The binder covers a mostly helical face of a three-helix bundle dimerization domain-containing protein from Nakamurella sp., where hydrophobic side chains lie among arginines and glutamates. It is an antibody Fv, and all structures and binding effects described here are computed, not measured.

Target sequence: MQNVDATAHEAREIDEVMARLRERFPTVGAERIRGVVEEEHRAFDGRPIRDFVPVFVERAAIERLRRPAA

Starting Fv: VH: EVQLVESGGDLVKPGGSLKLSCAASGFTFSNYYMSWVRQTPDKRLEWVATISRSGSLIYYPDTVKGRFTISRDNAKNTLYLQMSSLKSEDTAMYYCTRHDSGSEDSGSNELYWGQGTSVTVSS VL: NIMMTQSPSSLAVSAGEKVTMNCKSSQSLLDSTYNINFLAWYQQKPGQSPKLLIYWASTRDSGVPDRFTGSGSGTDFTLTISSVQTEDLAVYYCHQGYELSILTFGGGTKLEIK

H: marks heavy-chain residues and L: light-chain residues, while target residues have no prefix. Numbering runs sequentially along each chain and follows no antibody scheme. At the start, the heavy chain reaches Glu40, Arg47 and Arg64, and the light chain covers Arg20 and much of the stretch from Phe52 to Arg66. Each variant is built on the best design so far and compared with it.

Proline in place of L:Ile102, in CDR-L3, is predicted to impair binding. The isoleucine makes no lasting contact with the target, and the variant cannot be placed reliably, so contacts offer no explanation. The starting design stays.

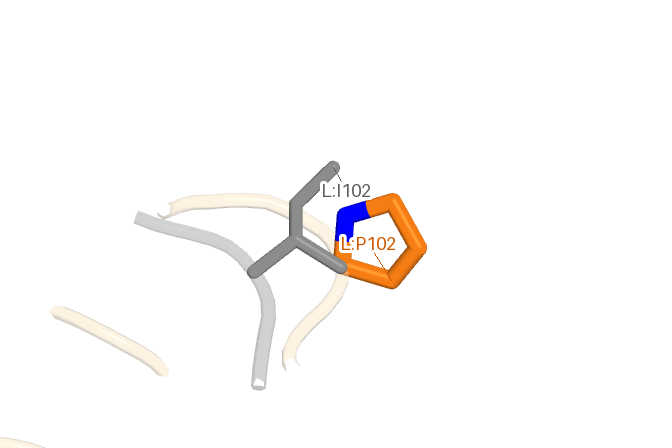
Proline in place of L:Ile102, overlaid on the earlier pose, with the old side chain gray, the new one orange and no target residue (blue in other close-ups) near enough to draw. Dashes in these pictures mark polar contacts in a single prediction; the text follows the consensus of the predictions, so the two can differ.

Histidine in place of H:Arg53 (CDR-H2) and phenylalanine in place of H:Ser101 (CDR-H3) give a predicted gain. The arginine forms a salt bridge with Glu40 but lies near the like charge of Arg47. Histidine hydrogen-bonds to Glu40 and still touches Ala43, probably with less repulsion. Phenylalanine keeps the serine's backbone hydrogen bond to Arg47 and adds a ring against Phe44 and Phe56, a natural match for aromatic surface. Either substitution could be responsible, and both are carried forward.

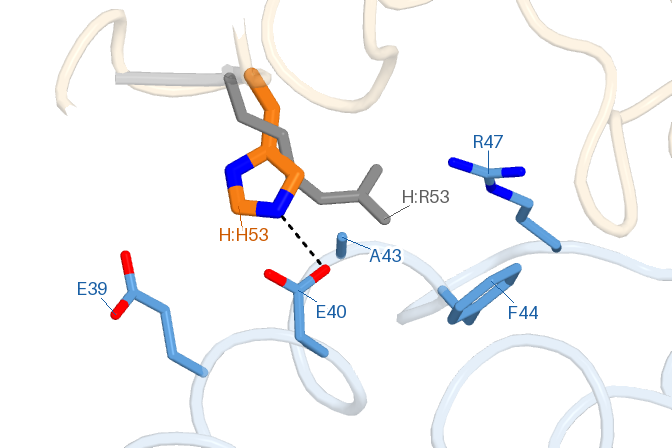
Histidine in place of H:Arg53, with Glu39, Glu40, Ala43, Phe44 and Arg47.

With serine in place of L:Tyr34 (CDR-L1) and alanine in place of L:Leu100 (CDR-L3), the Fv is much less likely to bind, by the model. The tyrosine hydrogen-bonds to Arg20 and Glu58 and covers Val55, while the leucine rests on Arg59 and Ala60. No dependable pose emerges. Shrinking both side chains plausibly removes too much contact surface, and the pair is dropped.

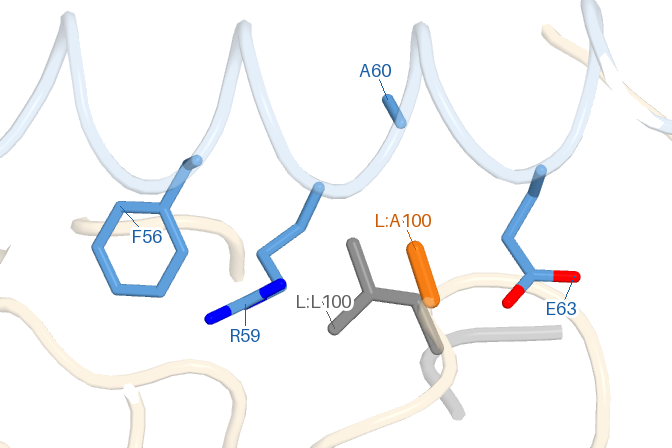
Alanine in place of L:Leu100, with Phe56, Arg59, Ala60 and Glu63.

Tryptophan in place of H:Tyr33 (CDR-H1), together with valine in place of H:Tyr59 (CDR-H2), is expected to enhance affinity. Tryptophan preserves the hydrogen bond to Glu40, and its larger ring also reaches Ala60, Glu63 and Arg64. Valine only grazes Arg67, where the tyrosine lay against it, and H:Ser54 gains a hydrogen bond to Glu39. The wider reach of the indole is an attractive explanation, though it is not tested alone. Both substitutions are kept.

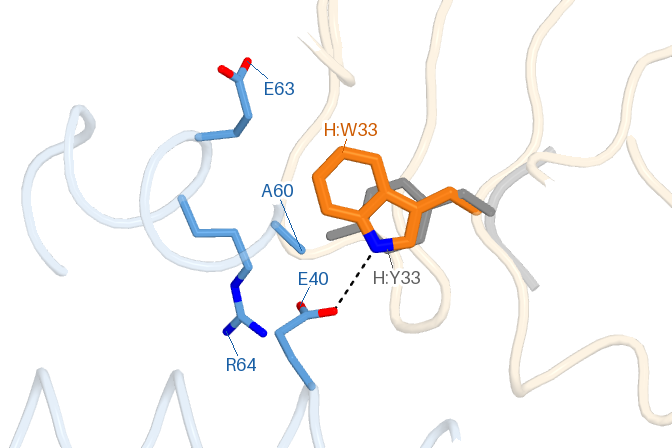
Tryptophan in place of H:Tyr33, with Glu40, Ala60, Glu63 and Arg64.

Asparagine in place of L:Ser101, in CDR-L3, brings a large predicted loss. The serine sits against Glu63 and hydrogen-bonds to it through both side chain and backbone, whereas the variant's placement is uncertain. Asparagine can also donate hydrogen bonds, so the likely problem is its greater size or different geometry. Serine stays.

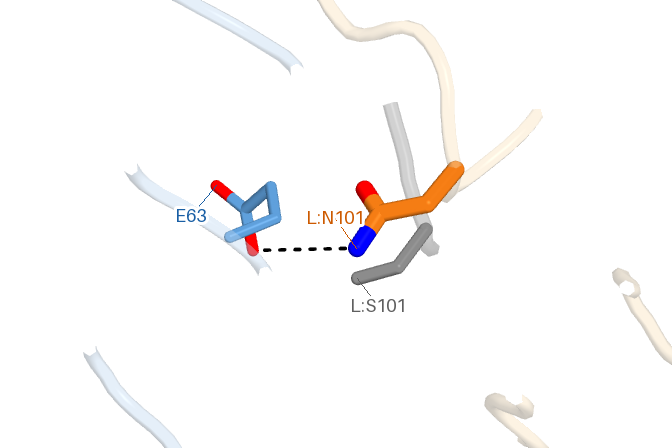
Asparagine in place of L:Ser101, with Glu63.

A variant with aspartate in place of H:Asn31, glutamate in place of H:Phe101, methionine in place of L:Thr33 and arginine in place of L:Ser101 is predicted to impair binding severely. The original residues contact Ala43, the Phe44 and Phe56 pair, Arg20 and Glu63, respectively, and the model finds no convincing pose without them. A charge on the aromatic patch and a long side chain at the serine's site are both plausible causes. None of the four is kept.

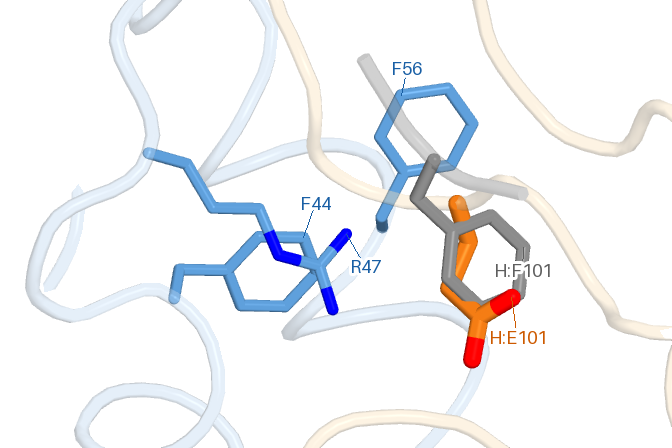
Glutamate in place of H:Phe101, overlaid on the earlier pose, with Phe44, Arg47 and Phe56.

Aspartate in place of L:Thr33 and isoleucine in place of L:Tyr34, both in CDR-L1, leave predicted binding about the same. The threonine's contact with Arg20 disappears, as do the tyrosine's hydrogen bonds to Arg20 and Glu58. Isoleucine still covers Val55, and L:Ile36 picks up Phe52. This suggests that hydrophobic cover matters more here than those hydrogen bonds. The best design so far is unchanged.

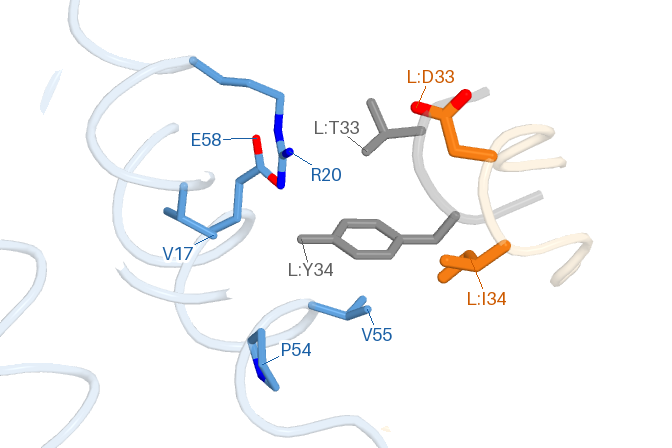
Aspartate in place of L:Thr33 and isoleucine in place of L:Tyr34, with Arg20, Pro54, Val55 and Glu58.

With histidine in place of H:Ser54 (CDR-H2) and asparagine in place of H:Ser103 (CDR-H3), expected affinity hardly moves. Histidine trades the hydrogen bond to Glu39 for a glancing touch, and asparagine just brushes Arg47 from a position that had no stable contact. The bond to Glu39 appears dispensable, and neither substitution is adopted.

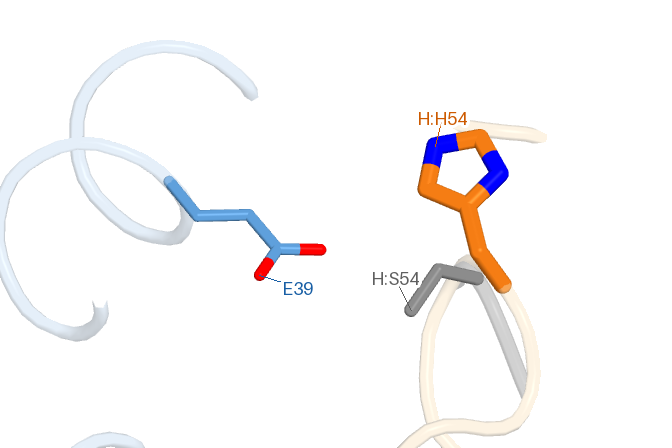
Histidine in place of H:Ser54, with Glu39.

Asparagine in place of L:Tyr98 and glutamate in place of L:Leu100, in CDR-L3, make no clear difference to predicted binding. Asparagine keeps the backbone hydrogen bond to Arg59 and replaces the ring's contact with a side-chain hydrogen bond. Glutamate touches Glu63 but gives up the leucine's hold on Arg59 and Ala60. New polar contacts to Arg59, including one from the backbone of L:Gly97, may offset the lost packing. The pair is set aside.

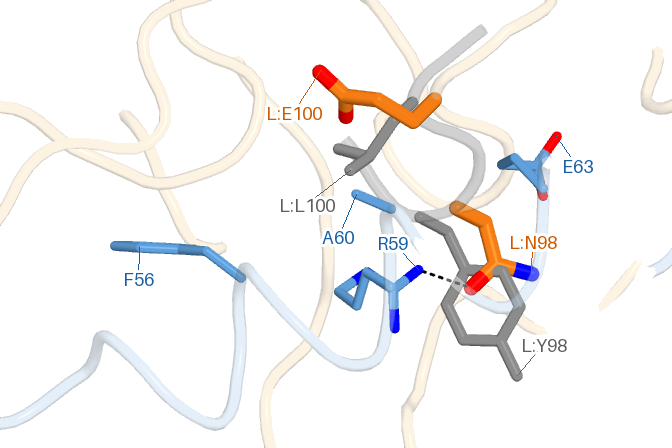
Asparagine in place of L:Tyr98 and glutamate in place of L:Leu100, with Phe56, Arg59, Ala60 and Glu63.

Proline in place of L:Ile102, now on a design with four heavy-chain substitutions, is predicted to improve binding. Where isoleucine had no persistent contact, proline lightly touches Arg66 and Arg67. The backbone of neighboring L:Ser101 also shifts its hydrogen bonding from Glu63 to those two arginines, so proline probably acts by shaping the loop. The same substitution gave a predicted loss in the starting design, which shows that its effect depends on the rest of the Fv. This time it is carried forward.

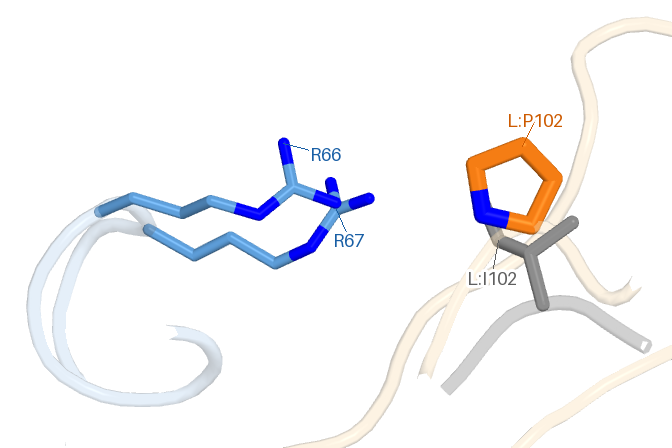
Proline in place of L:Ile102, with Arg66 and Arg67.

For serine in place of H:Gly107 and leucine in place of H:Asn109, in CDR-H3, the prediction is essentially unchanged. The glycine skims Phe52 and Phe56, and the serine only Phe56. Leucine, although hydrophobic, loses the asparagine's contact with Phe56, so a nonpolar side chain does not guarantee a fit. Neither is retained.

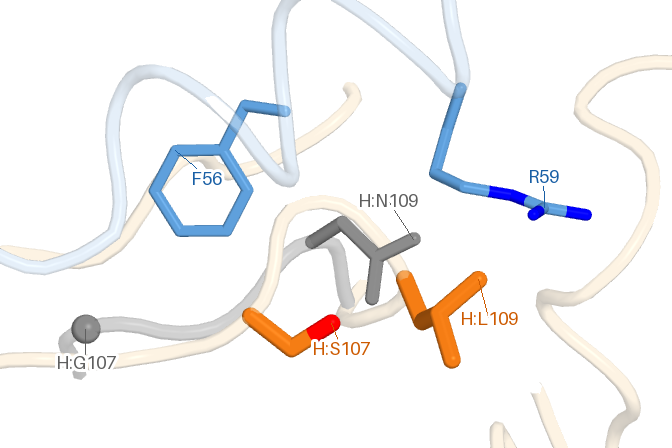
Serine in place of H:Gly107 and leucine in place of H:Asn109, with Phe56 and Arg59.

Lysine in place of H:Asn31 (CDR-H1) and asparagine in place of H:Ser54 (CDR-H2) leave the Fv about as likely to bind, by the model. Lysine stays against Ala43 and adds a hydrogen bond to the backbone of Asp45, while asparagine bonds to Glu39 as serine does. An extra bond at the rim may earn little because water competes for it. The variant is not taken up.

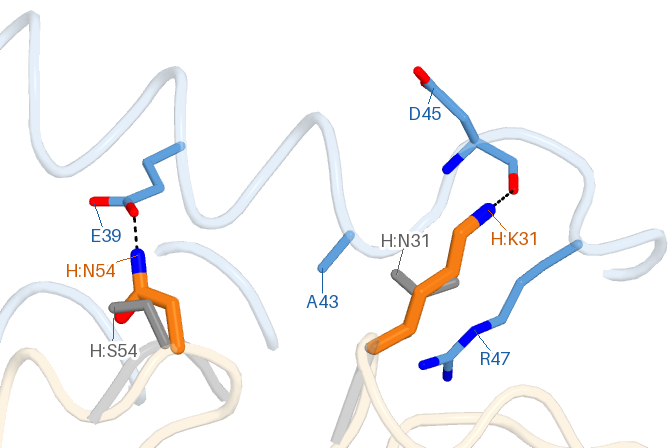
Lysine in place of H:Asn31 and asparagine in place of H:Ser54, with Glu39, Ala43, Asp45 and Arg47.

Valine in place of H:Ile58 (CDR-H2) and glycine in place of H:Ser108 (CDR-H3) yield neither a predicted gain nor a loss. The first position stays clear of the target with either side chain, and the second only skims Phe56. With so little altered at the interface, the best design so far stands.

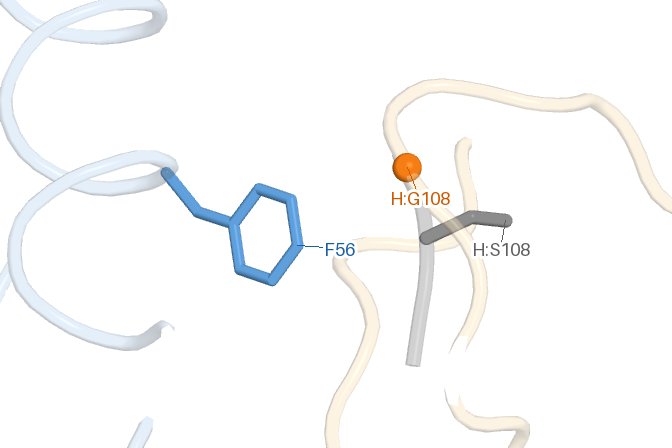
Glycine in place of H:Ser108, with Phe56.

Leucine in place of H:His99, asparagine in place of H:Asp100, proline in place of H:Asn109 and leucine in place of L:Tyr98 are together expected to enhance affinity. The first two positions do not engage the target before or after. Proline keeps the contact with Phe56, and L:Leu98 keeps the tyrosine's packing and backbone bond with Arg59. What is new is a backbone hydrogen bond from H:Gly102 to Arg47. The CDR-H3 substitutions may settle the loop into a better shape, but no single one can be credited. All four are carried forward.

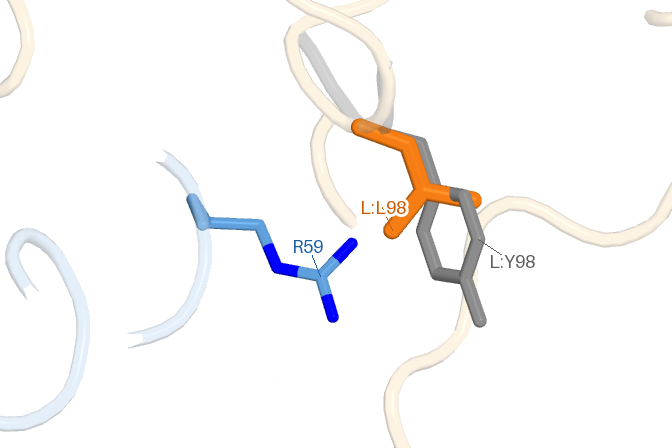
Leucine in place of L:Tyr98, with Arg59.

Tryptophan in place of H:Tyr32 (CDR-H1), paired with methionine in place of H:Glu104 (CDR-H3), is expected to reduce affinity. Tryptophan still lies against Arg47 but lacks the tyrosine's hydrogen bond to it. Methionine leaves Arg47, which the glutamate touched, and makes only faint contact with Ile49. Both take polar partners away from the arginine, a likely reason for the result, and both are dropped.

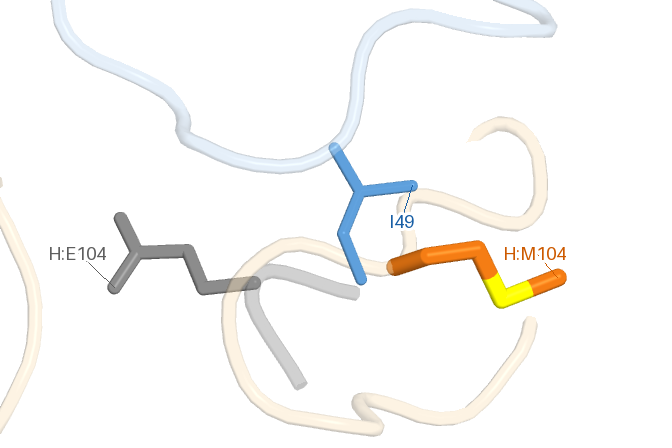
Methionine in place of H:Glu104, with Ile49 and the earlier binder overlaid on the new pose.

Glycine in place of L:Phe38 (CDR-L1) and methionine in place of L:Leu100 (CDR-L3) produce a large predicted loss. Methionine keeps the leucine's contacts with Ala60 and Glu63, though not its backbone bond to Glu63. Glycine leaves nothing where the ring covered Val55 and Arg59. Arg59 also loses its salt bridge with L:Asp31 and its contacts with L:Leu98, which suggests that the ring helps hold this cluster together. The pair is discarded.

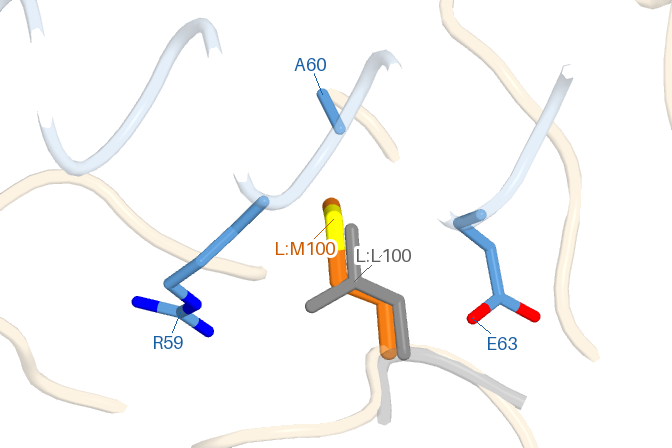
Methionine in place of L:Leu100, with Arg59, Ala60 and Glu63.

Glycine in place of H:Pro109 and aspartate in place of L:Tyr34 make the Fv far less likely to bind, by the model. Glycine loses Phe56, while aspartate forms neither of the tyrosine's hydrogen bonds and scarcely reaches Val55. The pose shifts, and the bond from H:Gly102 to Arg47 disappears. A looser CDR-H3 could contribute, as could a charge beside Val55 and Glu58. Neither substitution is kept.

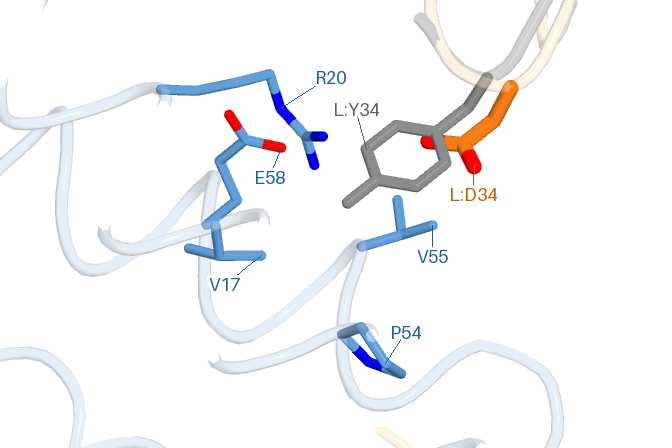
Aspartate in place of L:Tyr34, with Arg20, Pro54, Val55 and Glu58.

Serine in place of H:Gly102 and tyrosine in place of H:Gly107, in CDR-H3, are predicted to impair binding. Serine meets Phe56, and tyrosine lies on Ile49 and Phe52, which the glycine only skimmed. However, the backbone hydrogen bonds to Arg47 from positions H:101 and H:102 are both lost. The added bulk seems to cost the loop its fit to Arg47, and the glycines stay.

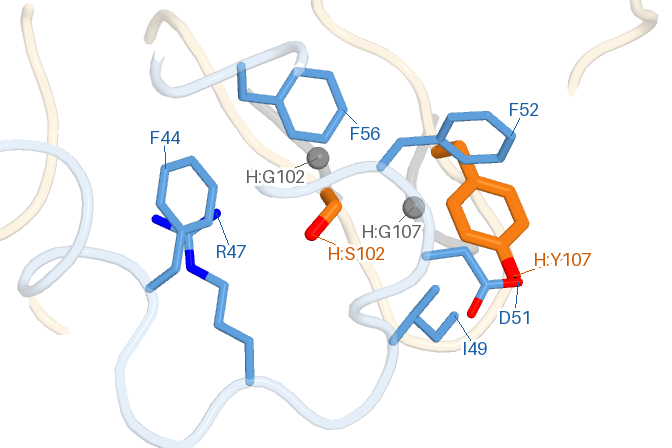
Serine in place of H:Gly102 and tyrosine in place of H:Gly107, with Phe44, Arg47, Ile49, Phe52 and Phe56.

The best design overall carries H:Trp33, H:His53, H:Val59, H:Leu99, H:Asn100, H:Phe101, H:Pro109, L:Leu98 and L:Pro102. It is predicted to bind far better than the starting Fv, and its interface is modelled with confidence.

Final Fv: VH: EVQLVESGGDLVKPGGSLKLSCAASGFTFSNYWMSWVRQTPDKRLEWVATISHSGSLIVYPDTVKGRFTISRDNAKNTLYLQMSSLKSEDTAMYYCTRLNFGSEDSGSPELYWGQGTSVTVSS VL: NIMMTQSPSSLAVSAGEKVTMNCKSSQSLLDSTYNINFLAWYQQKPGQSPKLLIYWASTRDSGVPDRFTGSGSGTDFTLTISSVQTEDLAVYYCHQGLELSPLTFGGGTKLEIK

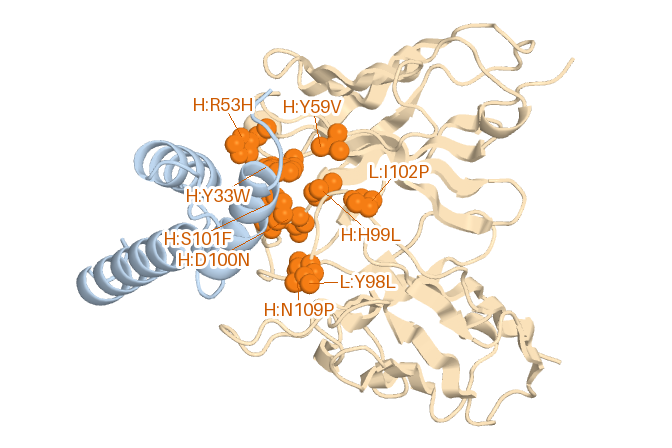
The final complex, with the target pale blue, the binder pale orange and side chains that differ from the start as orange spheres.

On this target, the predictions favor large rings on the hydrophobic surface: H:Phe101 on Phe44 and Phe56, H:Trp33 spanning Glu40, Ala60, Glu63 and Arg64, and L:Phe38 over Val55 and Arg59. L:34 appears to need a sizeable side chain on Val55, either tyrosine or isoleucine. Around Arg47, they favor H:Tyr32, H:Glu104 and backbone hydrogen bonds from H:Phe101 and H:Gly102, with histidine at H:53 meeting Glu40 nearby. Arg59 and Arg66 pair with the acids L:Asp31 and L:Glu99. A small serine at L:101 suits Glu63, Arg66 and Arg67, with proline beside it once the heavy chain has its substitutions.

The predictions argue most directly against enlarging L:Ser101. From combined substitutions, they also warn against a charge at H:101, small or acidic residues at L:34, removing the ring at L:38, and added CDR-H3 bulk that costs the bonds to Arg47. Peripheral positions such as H:54, H:58 and H:108 tolerate the substitutions tried but offer no predicted gain.